The target, a TIGR03067 domain-containing protein from Sneathiella: MNVLTSPDTQSLQGTWRVETATVQGKTIAPVIGQHLSFNGDHFRIDKDGSQVFGGRYSLSNGSDPLQIDFEQTESDFMSGHWRGIYKVSDEKLTISDNARDTSLPRPTGFSEGENENCILIQYRRVAD

The starting antibody Fv: VH: EVQLVESGGGLVQPGGSLRLSCAASGFTVKKAQIHWVRQAPGKGLEWVGAIKLYWELINYADSVKGRFTISADTSKNTAYLQMNSLRAEDTAVYYCARNSGKDNRSDLKYWGQGTLVTVSS VL: DIQMTQSPSSLSASVGDRVTITCRASQVIYYALAWYQQKPGKAPKLLIYAASNLQSGVPSRFSGSGSGTDFTLTISSLQPEDFATYYCQQSYSFVITFGQGTKVEIK

The site combined helical residues A29 to V31 and strand residues such as Q34 and F53 with several loops, notably V23 to I28, S75 to S79, A99 to P105, and E116 and N117. Antibody residues are marked HC (heavy chain) or LC (light chain) and numbered sequentially along each chain; unmarked residues belong to the target. Every structure and binding outcome here was computed, and none was measured.

The first design made HC L57I, at a CDR-H2 leucine that rested against I28. Predicted binding was unchanged from the start, which remained the running best. Isoleucine kept the contact, suggesting that either branching pattern fitted.

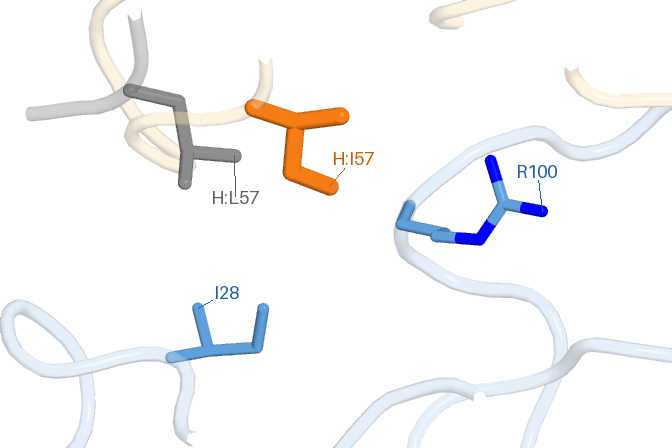
HC L57I near I28 and R100, with the old side chain gray, the new one orange and target residues blue. These views use one predicted model apiece and draw its polar contacts as dashes; some don't hold up in repeat predictions, and the text doesn't count them.

In HC K31N + LC Y31L, the lysine had formed a salt bridge with D76 and lain against F77, while the tyrosine only grazed S103. The pair was predicted to be tolerated, without gain, and was not kept. Asparagine still met F77 and leucine made no lasting contact, so the salt bridge appeared dispensable.

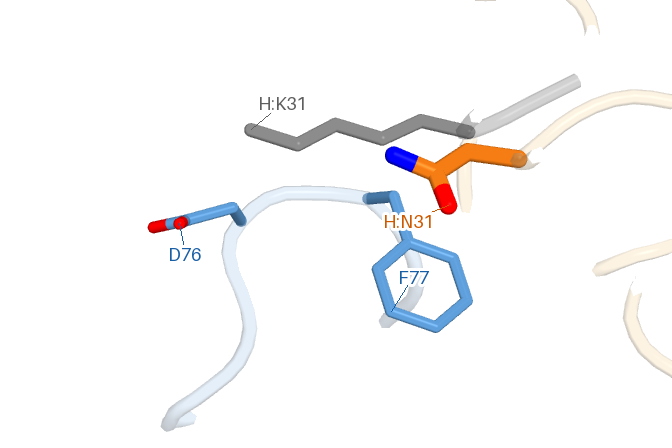
HC K31N beside D76 and F77.

HC R105A shortened a CDR-H3 arginine that brushed D101 and S103. Predicted binding was weaker. Alanine made the same marginal contacts, leaving the loss unexplained, though the arginine may have complemented the charge of D101 or supported its own loop.

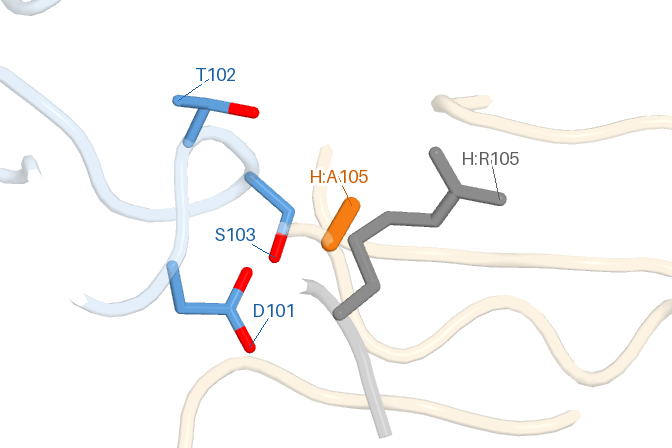
HC R105A near D101, T102 and S103.

LC F94L replaced a CDR-L3 ring lying against V23 and R100. The mutation was computed to be favorable and entered the running best. Leucine kept both partners, while HC W55 reached I119 and HC K102 gained contact with D76 and a backbone hydrogen bond to M78. The HC K31 salt bridge disappeared. A smaller hydrophobe may have let the heavy chain settle more closely.

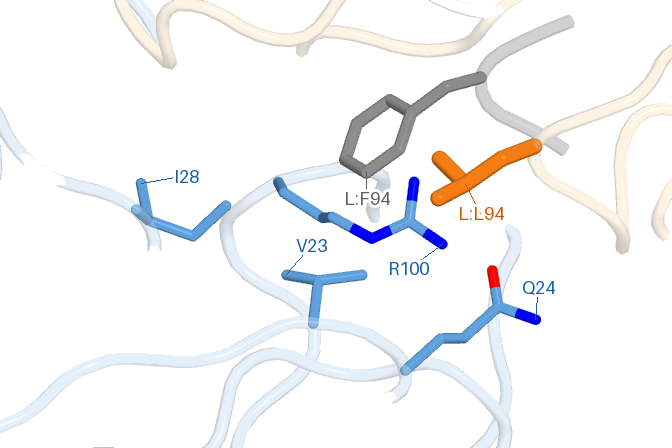
LC F94L among V23, Q24, I28 and R100.

HC W55M altered the CDR-H2 tryptophan that spanned I28, V31, M78, R100 and I119. Predicted binding was reduced. Methionine retained only I28 and R100, and neighboring HC Y54 lost Q34 and F53. A flexible chain apparently could not cover the same surface as the broad indole.

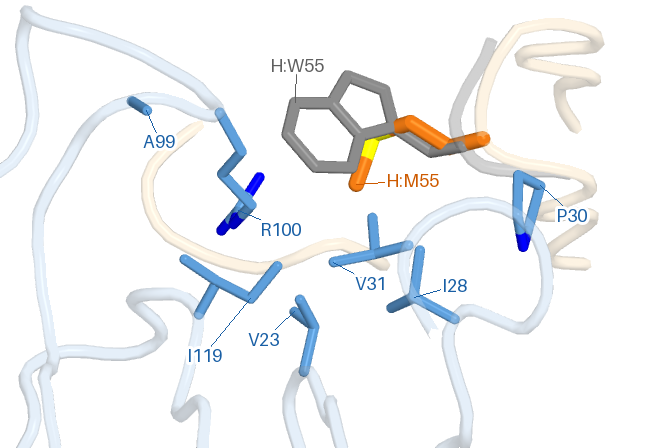
HC W55M with surrounding residues including I28, V31, R100 and I119.

HC W55V put a short, branched side chain in place of the same tryptophan. This design was far less likely to bind, by the model. Valine merely skimmed I28 and P30, and salt bridges elsewhere to D76 and K47 did not compensate. Both substitutions suggested that this position needed size as well as hydrophobicity.

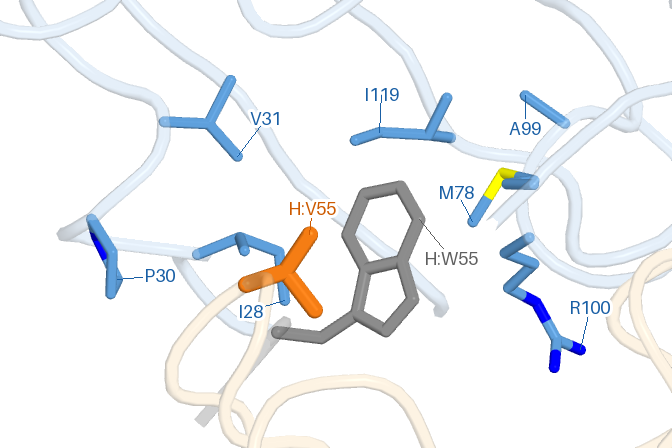
HC W55V with surrounding residues including I28, P30, V31 and R100.

HC D103L removed a CDR-H3 aspartate engaged in a backbone hydrogen bond with T102. Predicted binding stayed about level, and the mutation was set aside. Leucine lay against F77 and M78 and formed a main-chain hydrogen bond with F77, but HC W55 lost V31 and I119. Gains and losses may have canceled.

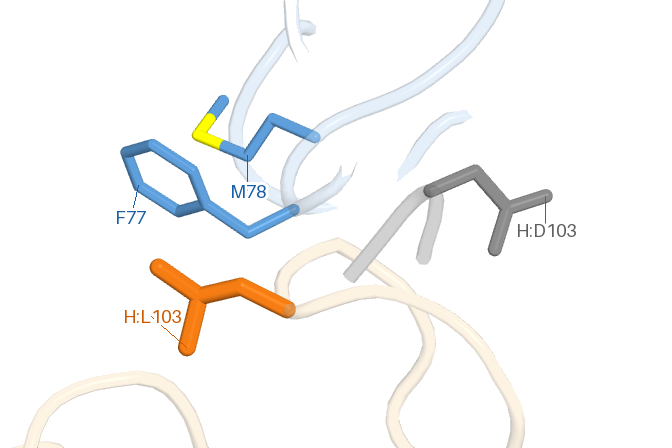
HC D103L beside F77 and M78, with the old binder overlaid on the new pose.

HC K102N changed a lysine that touched D76 and paired its backbone with those of M78 and S79. The model found it neutral, so lysine stayed. Asparagine preserved those interactions and added a hydrogen bond to the D76 backbone, implying that the positive charge was not essential.

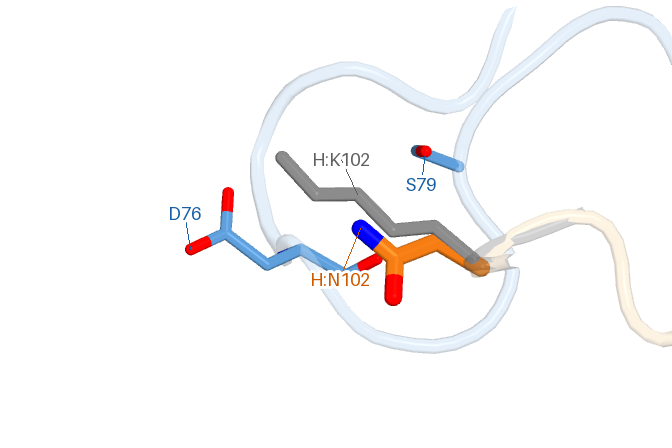
HC K102N near D76 and S79.

HC N59K placed a charge where asparagine had lightly contacted K26. It was predicted to be damaging. The new lysine found no stable partner, and repulsion from K26 was a plausible cause.

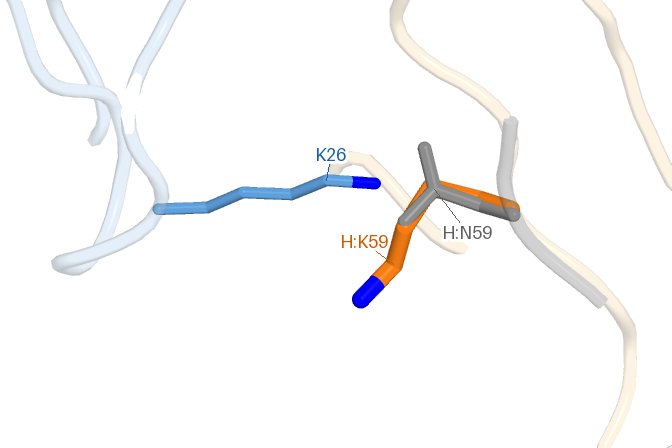
HC N59K near K26.

LC Y30F deleted the hydroxyl of a CDR-L1 tyrosine that sat against P105 and E116 and hydrogen-bonded to the latter. Predicted binding was essentially unchanged, and tyrosine was retained. Phenylalanine lost E116 but kept P105, so the ring against the proline was probably the more useful contact.

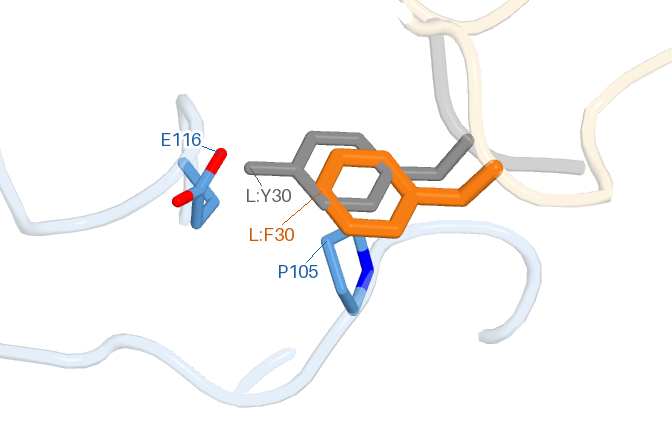
LC Y30F beside P105 and E116.

HC Y54F made the same substitution at a tyrosine that hydrogen-bonded to Q34 and nestled among F53, F77 and M78. The change was computed to be unfavorable. Phenylalanine held F53 and F77 but lost Q34 and M78, and HC W55 let go of I119. The hydroxyl may have helped position this stretch of CDR-H2.

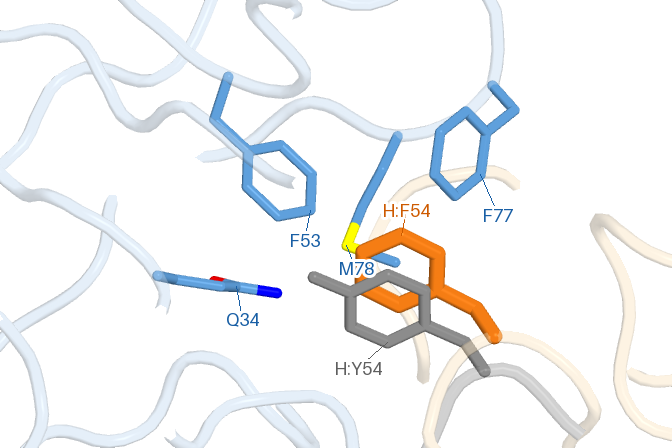
HC Y54F among Q34, F53, F77 and M78.

HC K52I replaced a lysine whose positive charge lay close to that of R100. Predicted binding was improved, and the design became the running best. Isoleucine had no persistent target contact, but LC Y92 and LC L94 gained backbone hydrogen bonds with R100 and Q24, respectively. Relief of repulsion probably outweighed some lost packing at HC W55 and HC L57.

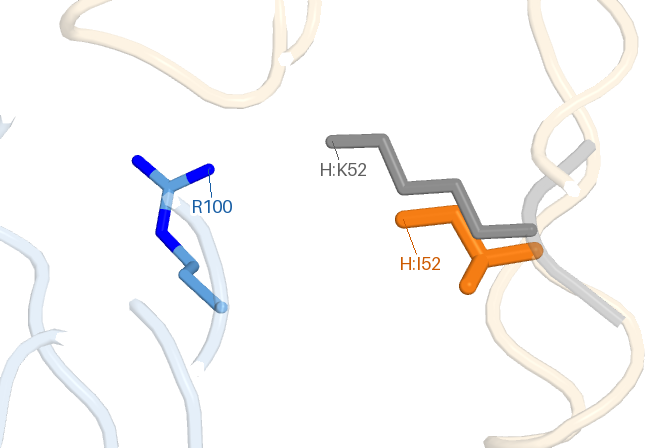
HC K52I near R100.

LC S91R lengthened a serine at the fringe of R100 and D101. It was predicted to be tolerated but no better, and was not carried forward. Arginine formed a salt bridge with D101 and a hydrogen bond with S103, while HC K102 lost D76. The cost of desolvating and ordering a long charged side chain may have absorbed the gain.

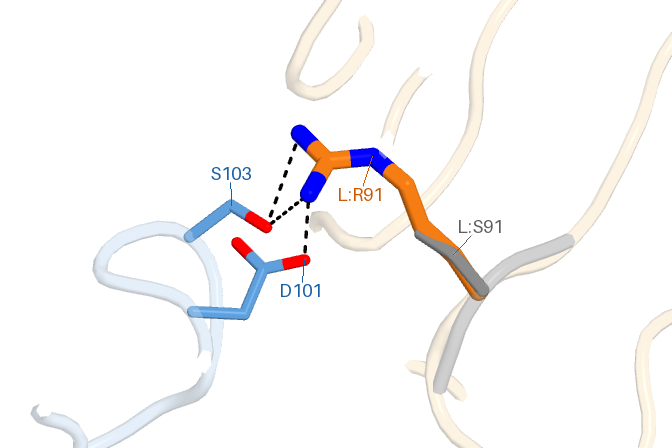
LC S91R beside D101 and S103.

HC D103L + K109A changed the aspartate, now only loosely touching S79 and T102, and a lysine with no regular target contact. Predicted binding was stronger, and both mutations joined the running best. Leucine again covered F77 and M78 and bonded to the F77 backbone, HC W55 regained M78, and HC L57 regained I28. Alanine stayed clear of the target. Because HC D103L alone had been neutral before HC K52I was present, the gain could not be assigned to either mutation.

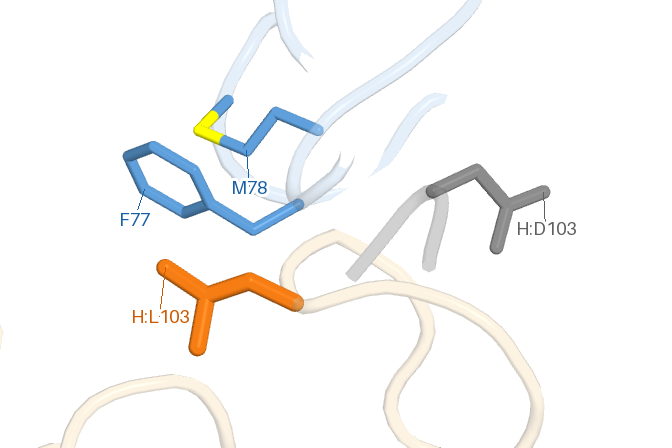
HC D103L beside F77 and M78, with the old binder superimposed on the new pose.

In HC K31F + K102W, the first lysine had touched F77, and the second had run along D76 to S79, hydrogen-bonding to the D76 backbone. The design was less likely to bind, by the model. Each ring contacted only F77, and HC L103 lost its main-chain bond to that residue. The added bulk may have disturbed the fit of CDR-H3, although neither mutation was tested alone.

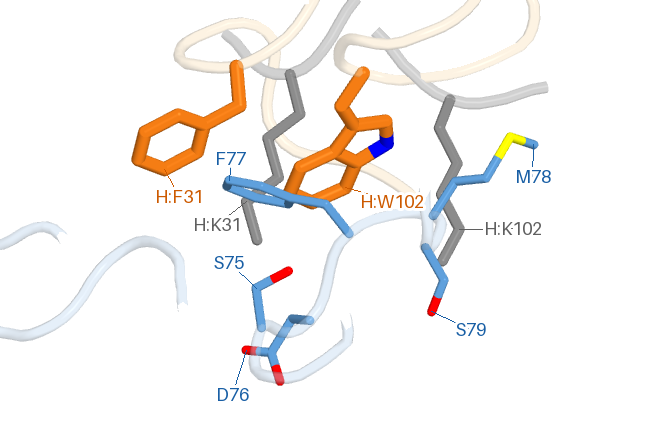
HC K102W and HC K31F near the loop from S75 to S79.

HC L57R introduced a charge at the leucine then resting on K26 and I28. Predicted binding was much weaker. Arginine kept only I28, and hydrogen bonds from HC S106 to D101 and from LC S93 to Q24 vanished. Since isoleucine had been tolerated, the likely problem was a long, positively charged side chain beside K26.

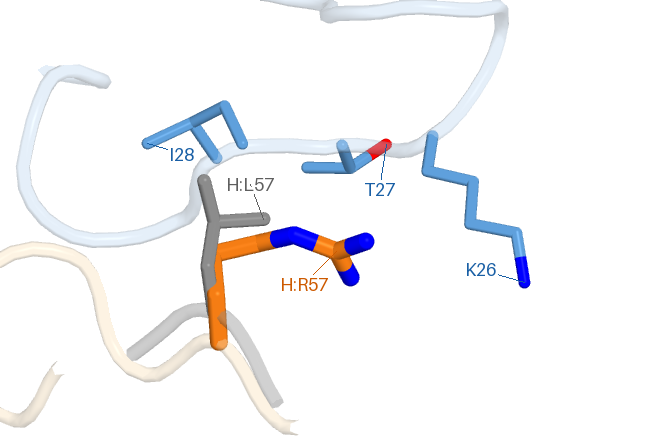
HC L57R near K26, T27 and I28.

HC L103D + LC L94F restored two starting residues, replacing leucines that contacted F77 and M78 on one side and V23, Q24 and R100 on the other. Together they were computed to be unfavorable. Aspartate gave up F77 and M78, while phenylalanine kept the packing but lacked the backbone hydrogen bond to Q24. This supported the leucines as a pair without separating their contributions.

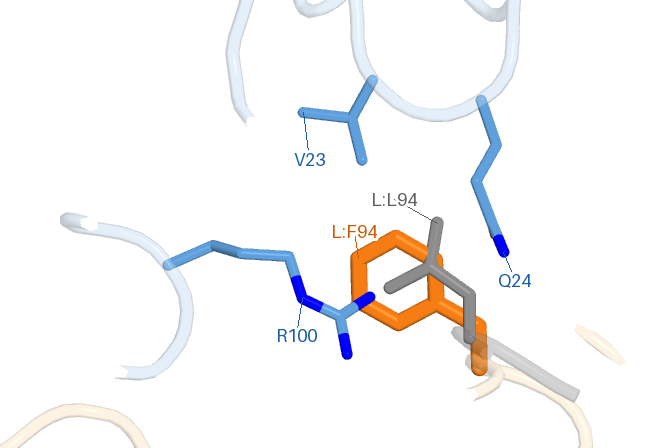
LC L94F among V23, Q24 and R100.

The best design overall carried HC K52I + D103L + K109A and LC F94L. Its interface was modeled with confidence, and its predicted binding was far stronger than that of the start.

The final sequence: VH: EVQLVESGGGLVQPGGSLRLSCAASGFTVKKAQIHWVRQAPGKGLEWVGAIILYWELINYADSVKGRFTISADTSKNTAYLQMNSLRAEDTAVYYCARNSGKLNRSDLAYWGQGTLVTVSS VL: DIQMTQSPSSLSASVGDRVTITCRASQVIYYALAWYQQKPGKAPKLLIYAASNLQSGVPSRFSGSGSGTDFTLTISSLQPEDFATYYCQQSYSLVITFGQGTKVEIK

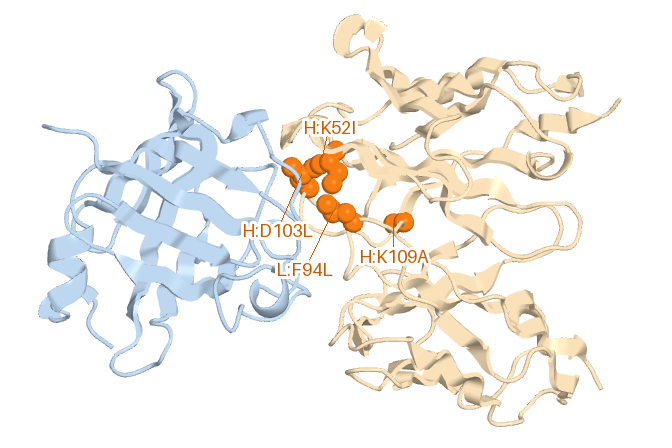
The final complex, with the target pale blue, the binder pale orange and the mutated side chains as orange spheres.

For this target, the predictions favored a hydrophobic core built around CDR-H2: a large aromatic at HC 55 spanning I28, M78 and R100, tyrosine at HC 54 against F53 and F77, and an aliphatic residue at HC 57 on I28. They preferred leucine to phenylalanine at LC 94 and uncharged isoleucine to lysine at HC 52. CDR-H3 fared best following the D76 to S79 loop, with lysine or asparagine acceptable at HC 102, arginine retained at HC 105, and leucine at HC 103 accompanied by alanine at HC 109. HC N104 and LC Y92 supplied further contacts with R100 but were never varied.

The changes to avoid, by these predictions, were positive charge facing K26 or R100 from HC 52, 57 or 59, a smaller side chain at HC 55, loss of the HC 54 hydroxyl, and bulky aromatics at HC 31 and 102 together. Adding a salt bridge to D101, or giving up polar contacts with D76 or E116, made little computed difference.